The starting design is a helical minibinder of 94 residues, set against a hemerythrin-like domain-containing protein from Pseudomonadota. Its first three helices rest on a mostly helical face of the target.

Target sequence: MTETQGLQWTDAFLLGYEPMDDTHREFVEIVDKLLTCPDAEMAGLLQAFITHAEAHFGLENTWMEETGFPPRDCHISEHKAVMESAVQVEDLVRSGDFATGREFAAELANWFPGHADYLDSALAQWMAKRKLGGVPVVLRRNLQFER

Starting binder sequence: SDEEEAMSYYEQYAGKGSPPLIFINYLVVLLYRKIYGSKDKLNKKEIKKDIKLIKEIIKFINKILPKLSKKEKKKAKKLIKTLKKLIKILKKKL

Binder helix 1 lays Tyr9, Tyr10 and Tyr13 around target Tyr118 and Leu119. Helix 2 seats Phe23 among target Val82, Phe104, Leu108 and Trp111, while helix 3 reaches target Asp73, Ser77 and Glu84.

Every structure and every effect on binding described here is computed rather than measured. Each step makes two substitutions in the binder, starting from and judged against the best design so far, and they carry forward only where stated.

## Step 1: Asp2 and Tyr26

Glutamine in place of Asp2, with isoleucine in place of Tyr26, gives a large predicted loss. Asp2 forms salt bridges with target Lys129 and Arg130, and Tyr26 lies against target Phe104 while hydrogen bonding to Glu103. The variant has no reliable bound structure, so losing either the charge or the ring could be responsible.

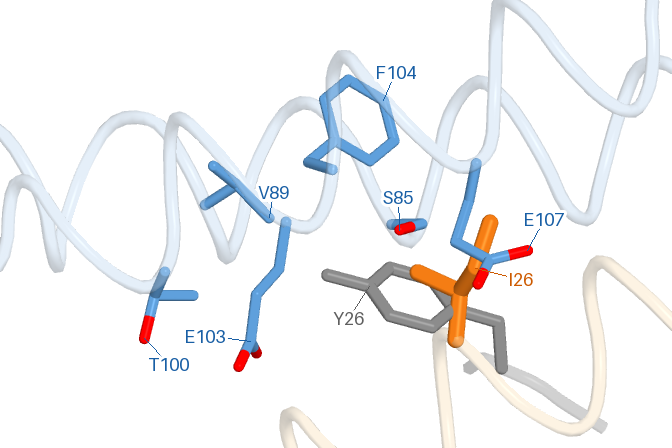
Isoleucine in place of Tyr26 near target Glu103 and Phe104, with the old side chain gray, the new one orange and target residues blue. Dashes in these pictures mark polar contacts in a single prediction; a bond that most other predictions lack is treated as absent in the text.

## Step 2: Ala6 and Tyr13

Serine in place of Ala6 and alanine in place of Tyr13 are predicted to be harmless together. Ser6 keeps target Pro70 but leaves Phe69. Ala13 retains only target Tyr118, giving up a hydrogen bond to Glu78, and binder Asp2 loses its salt bridges. The contacts do not explain why this costs so little.

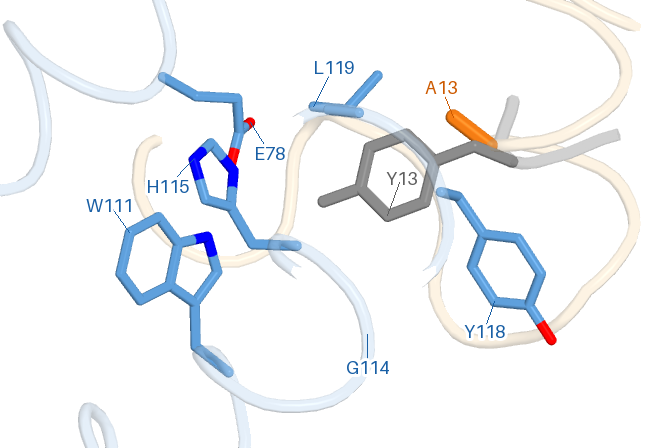
Alanine in place of Tyr13, near target Glu78, Tyr118 and Leu119.

## Step 3: Asp2 and Leu53

With asparagine in place of Asp2 and proline in place of Leu53, predicted affinity falls. Asn2 trades salt bridges for a hydrogen bond to target Lys129, and Pro53 only grazes target Glu84, where leucine rests firmly. Proline lacks a backbone amide hydrogen, so it may also disturb helix 3.

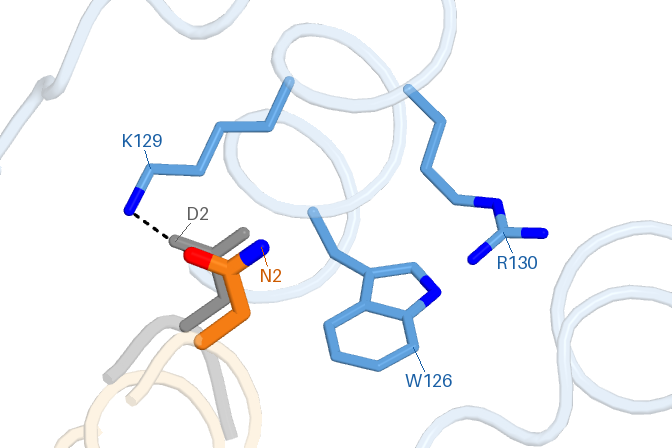
Asparagine in place of Asp2, near target Trp126, Lys129 and Arg130.

## Step 4: Tyr9 and Phe60

Glutamine in place of Tyr9 and histidine in place of Phe60 leave predicted affinity about level. Gln9 loses target Tyr118 but keeps the hydrogen bond to Gln125 and adds one to the Ala122 backbone. His60 meets target Lys80 instead of Ser77. The new contacts may offset the lost ones.

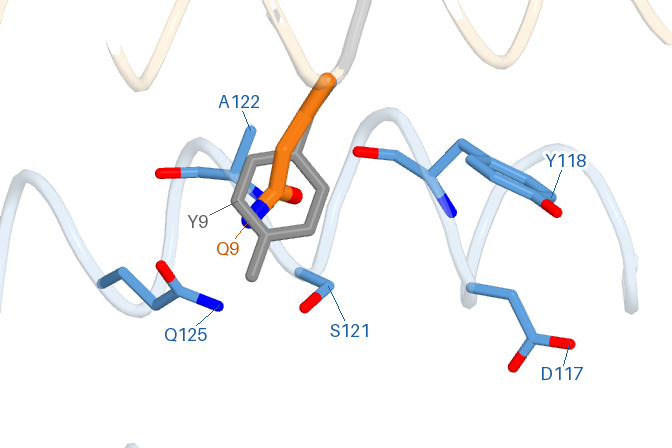
Glutamine in place of Tyr9, near target Tyr118, Ala122 and Gln125.

## Step 5: Pro20 and Ile24

Glycine in place of Pro20, with threonine in place of Ile24, is predicted to stabilize the complex. Where proline only brushes target Glu78, the Gly20 backbone hydrogen bonds to target Ser77 and Glu78. Thr24 has less contact with target Ala81 than isoleucine does. Removing the proline ring plausibly frees the backbone for polar partners, though neither substitution is tested alone. Both carry forward.

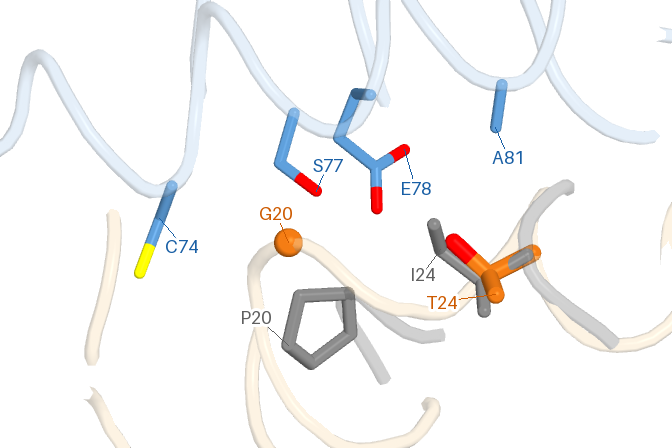
Glycine in place of Pro20 and threonine in place of Ile24, near target Ser77, Glu78 and Ala81.

## Step 6: Met7 and Ser18

For leucine in place of Met7 and aspartate in place of Ser18, the predicted effect is negative. Leu7 still covers target Pro70 and Pro71. In the binder loop, Asp18 loses serine's faint contact with target Glu78, and nearby Gly20 loses its bond to target Ser77. Repulsion between the two acids is a possible cause.

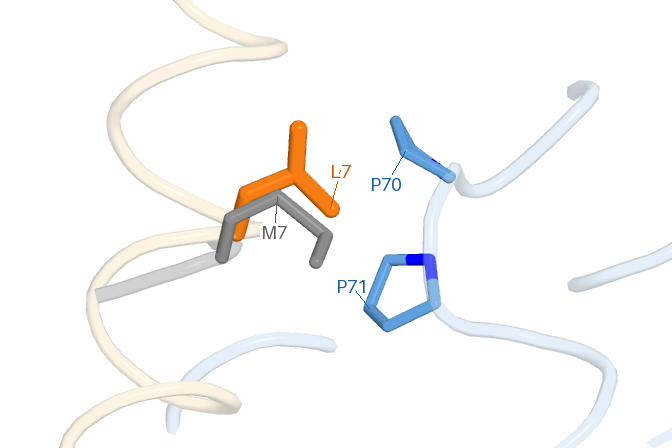
Leucine in place of Met7, near target Pro70 and Pro71.

## Step 7: Met7 and Pro19

Proline in place of Met7, with valine in place of Pro19, is predicted to be very harmful. Met7 sits on target Pro70 and Pro71, and Pro19 on target Cys74. The variant cannot be placed with confidence, so distortion of helix 1 by the new proline is only a guess.

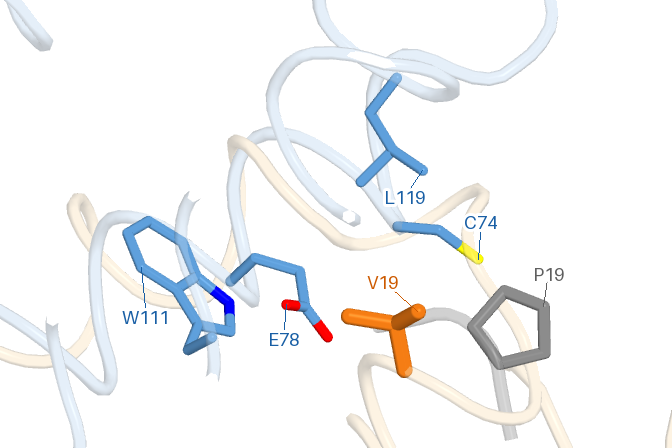
Valine in place of Pro19, overlaid on the earlier pose near target Cys74 and Trp111.

## Step 8: Arg33 and Lys63

With aspartate in place of Arg33 and isoleucine in place of Lys63, predicted affinity falls sharply. The original residues form salt bridges with target Glu103 and Asp73, respectively. No dependable pose emerges, but reversing one charge and removing the other probably suits these acidic partners poorly.

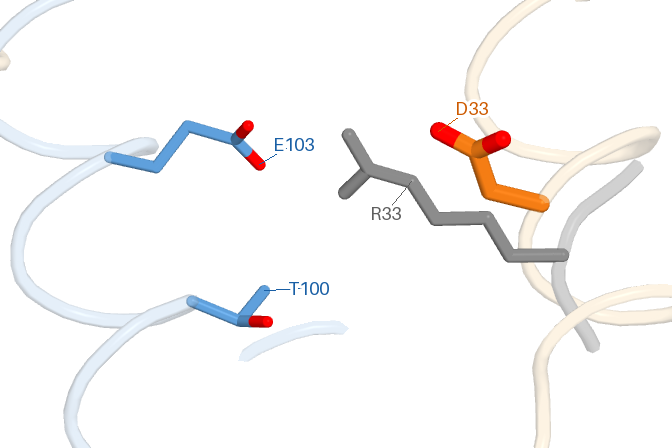
Aspartate in place of Arg33, overlaid on the earlier pose near target Thr100 and Glu103.

## Step 9: Asp2 and Leu30

Tyrosine in place of Asp2 and arginine in place of Leu30 are predicted to destabilize the complex severely, leaving its geometry uncertain. Tyrosine cannot replace the salt bridge to target Lys129. A long, charged arginine may also fit badly where leucine nestles against target Ser85 and Val89.

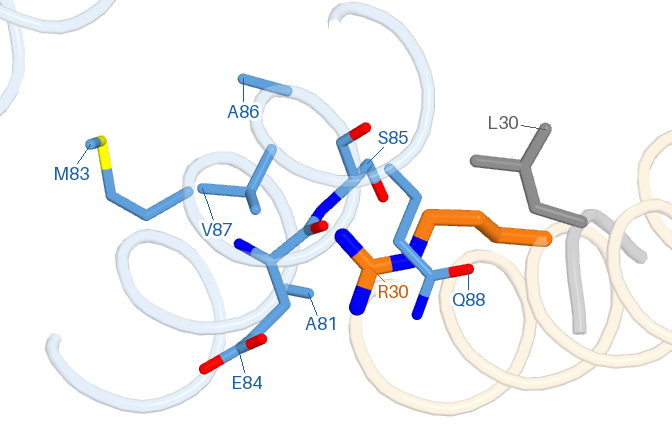
Arginine in place of Leu30, overlaid on the earlier pose near target Glu84, Ser85 and Gln88.

## Step 10: Met7 and Pro19

Tyrosine in place of Met7 and tryptophan in place of Pro19 bring a large predicted loss. The bulky rings may crowd the sites that methionine and proline occupy, on target Pro70 and Pro71 and on target Cys74. Without a trustworthy pose, the new contacts are unknown.

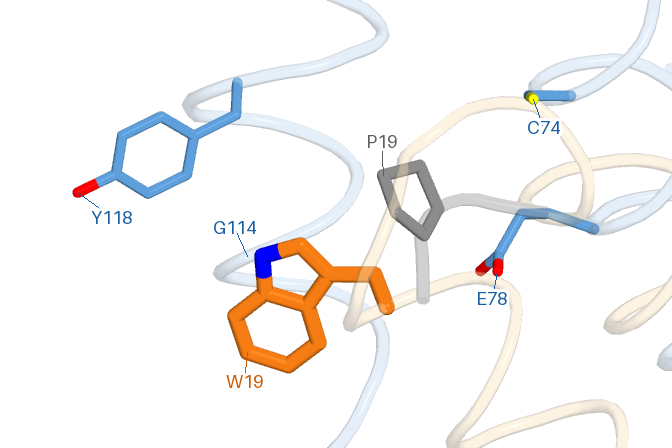
Tryptophan in place of Pro19, overlaid on the earlier pose near target Cys74, Glu78 and Tyr118.

## Step 11: Arg33 and Lys34

For tyrosine in place of Arg33 and aspartate in place of Lys34, the predicted effect is strongly negative, and the binder's placement is unclear. Arg33 pairs with target Glu103, whereas Lys34 hardly reaches target Gln88. The missing salt bridge may matter, as may added negative charge near an acidic surface.

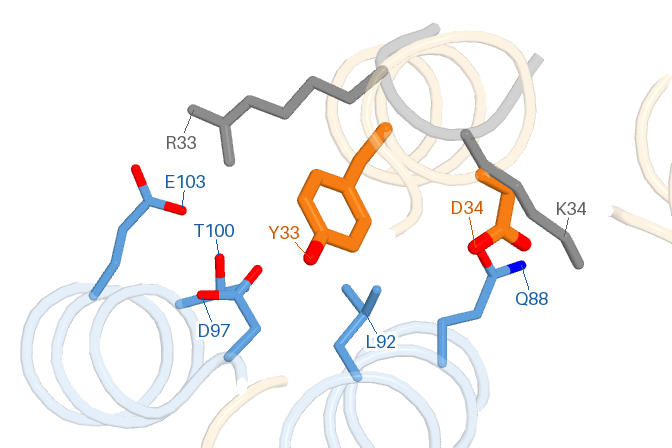
Tyrosine in place of Arg33 and aspartate in place of Lys34, overlaid on the earlier pose near target Gln88 and Glu103.

## Step 12: Arg33 and Lys34

Lysine in place of Arg33, with phenylalanine in place of Lys34, is predicted to be very harmful. Again there is no reliable pose. Lysine keeps a positive charge available for target Glu103, so charge at position 33 alone seems insufficient. Arginine's reach, the charge of Lys34, or both may count.

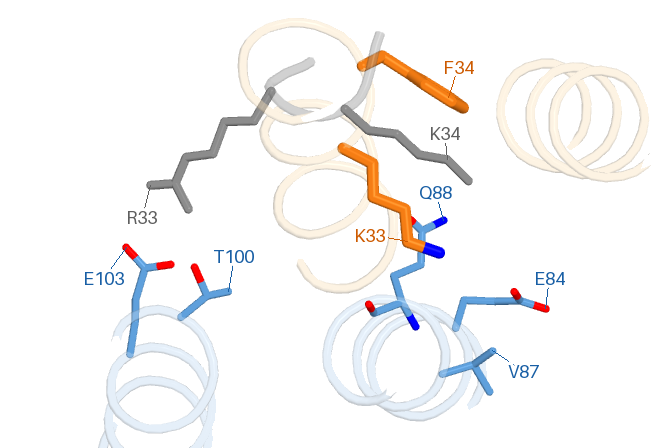
Lysine in place of Arg33 and phenylalanine in place of Lys34, overlaid on the earlier pose near target Gln88 and Glu103.

## Step 13: Phe23 and Glu72

Methionine in place of Phe23 and aspartate in place of Glu72 give a predicted gain. Met23 keeps the ring's target neighbors, including Val82, Phe104, Leu108 and Trp111, except for Ser85. Binder position 72, in helix 4, has no lasting target contact either way. Binder Lys67 gains target Cys74, while Gly20 loses its bond to target Ser77. Flexible methionine may fit the hydrophobic pocket more easily, although its effect is not isolated. Both substitutions carry forward.

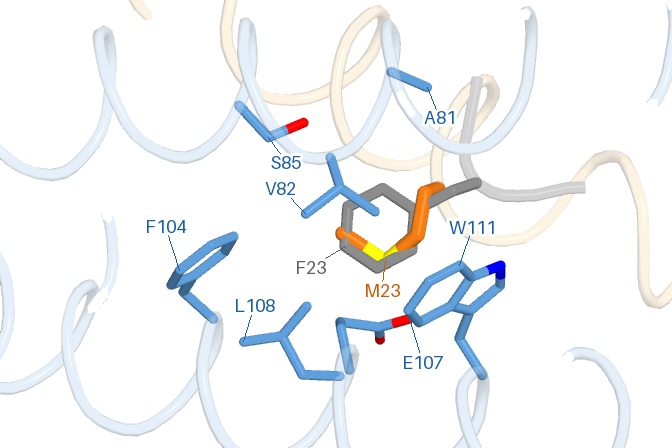
Methionine in place of Phe23, near target Val82, Phe104, Leu108 and Trp111.

## Step 14: Tyr9 and Met23

With asparagine in place of Tyr9 and histidine in place of Met23, predicted affinity falls steeply. Asn9 keeps only target Ala122. His23 hydrogen bonds to target Ser85 but loses Glu107 and Leu108, and binder Tyr13 parts from target Glu78. Since position 9 tolerates glutamine, the polar ring in a hydrophobic pocket is the likelier cause.

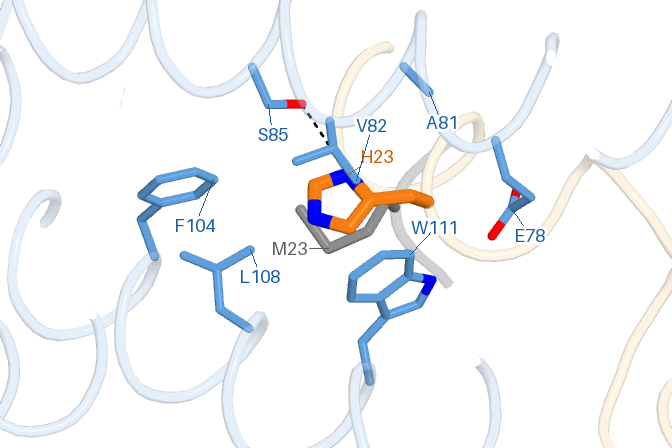
Histidine in place of Met23, near target Ser85, Phe104 and Trp111.

## Step 15: Tyr9 and Pro19

Alanine in place of Tyr9, with serine in place of Pro19, is predicted to be harmless. Ala9 loses the hydrogen bond to target Gln125 and only skims Tyr118 and Ala122. Ser19, like proline here, lightly touches target Trp111. The Tyr9 ring appears dispensable despite its contacts.

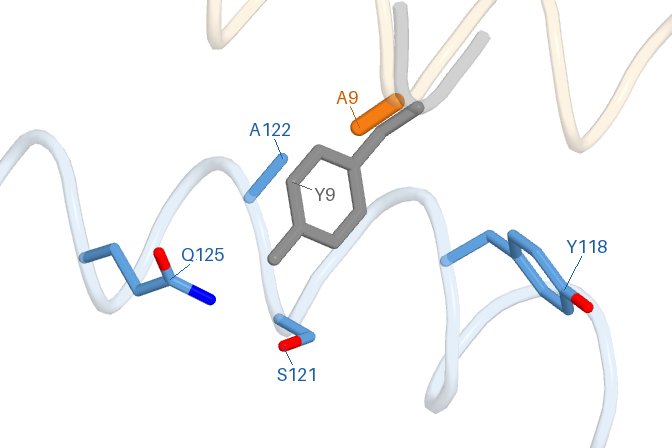
Alanine in place of Tyr9, near target Tyr118, Ala122 and Gln125.

## Step 16: Gly15 and Pro19

For alanine in place of Gly15 and serine in place of Pro19, the predicted effect is neutral. Position 15 has no persistent target contact before or after, and position 19 stays at the fringe of target Trp111. Small side chains seem acceptable at both.

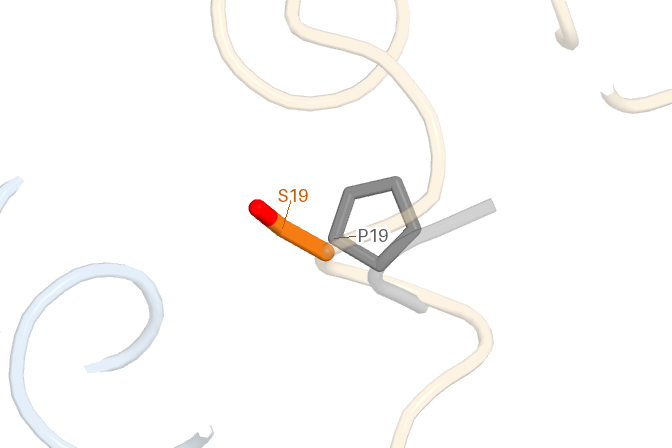
Serine in place of Pro19, with no target residue close enough to draw.

## Step 17: Ile22 and Leu53

Phenylalanine in place of Ile22 and arginine in place of Leu53 produce a large predicted loss. Phe22 stays on target Trp111 and adds a backbone hydrogen bond to Glu78. Arg53 turns leucine's contact with target Glu84 into a salt bridge, while binder Lys67 leaves target Cys74. These mostly favorable-looking changes do not explain the result.

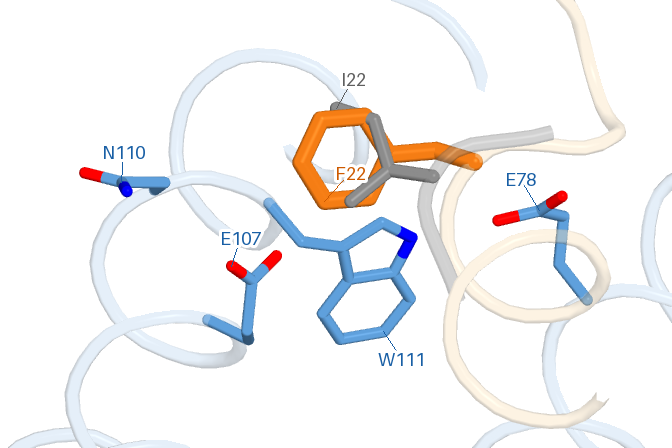
Phenylalanine in place of Ile22, near target Glu78 and Trp111.

## Step 18: Met7 and Tyr26

Glutamate in place of Met7 and phenylalanine in place of Tyr26 leave predicted affinity essentially unchanged. Glu7 keeps target Pro70 but loses Pro71. Phe26 gives up the hydrogen bond to target Glu103, retains the ring's packing and adds target Ser85 and Val89. The ring probably matters more than its hydroxyl.

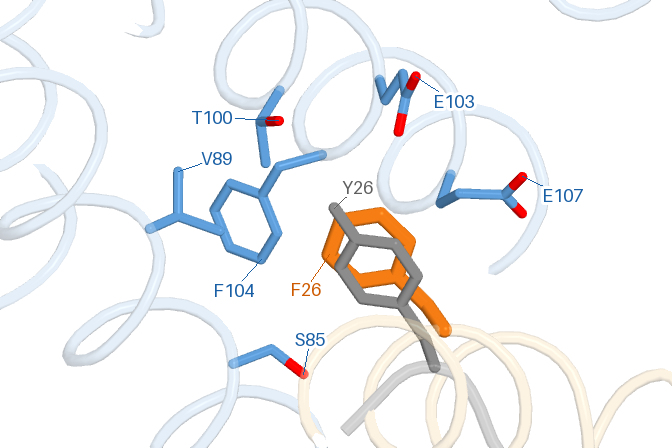
Phenylalanine in place of Tyr26, near target Val89, Glu103 and Phe104.

## What this target wants from a binder

The best design overall carries Gly20 and Thr24 from step 5, and Met23 and Asp72 from step 13. It shows a large predicted gain over the start, with a confidently modelled interface.

Final binder sequence: SDEEEAMSYYEQYAGKGSPGLIMTNYLVVLLYRKIYGSKDKLNKKEIKKDIKLIKEIIKFINKILPKLSKKDKKKAKKLIKTLKKLIKILKKKL

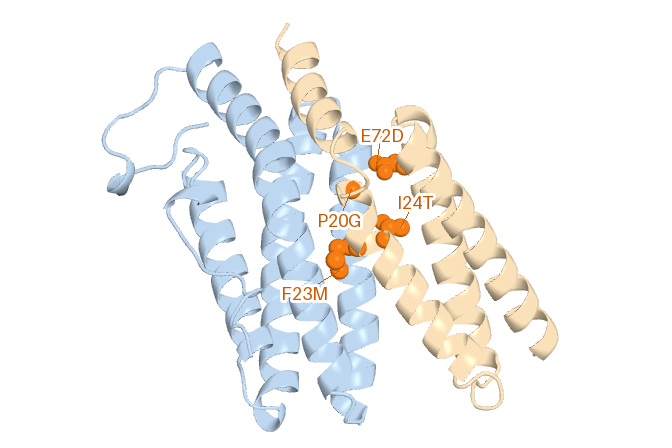
The whole final complex, with the target pale blue, the binder pale orange and side chains that differ from the start as orange spheres.

The predictions favor a nonpolar face on binder helix 2: methionine at 23 in the target pocket of Val82, Phe104, Leu108 and Trp111, supported by isoleucine at 22, an aromatic ring at 26 and leucine at 30. They also favor glycine at 20 paired with threonine at 24. Around this core, they favor keeping binder Asp2, Arg33 and Lys63 opposite target Lys129, Glu103 and Asp73. Binder Tyr9 and Tyr13 cover target Tyr118 but appear more forgiving.

The predictions argue against histidine at 23, arginine at 30 or 53, an acid at 18, bulky residues at 19, replacing Arg33 and Lys34 together, and new prolines within helices. Because every substitution comes with a partner, each preference for a single position remains an inference.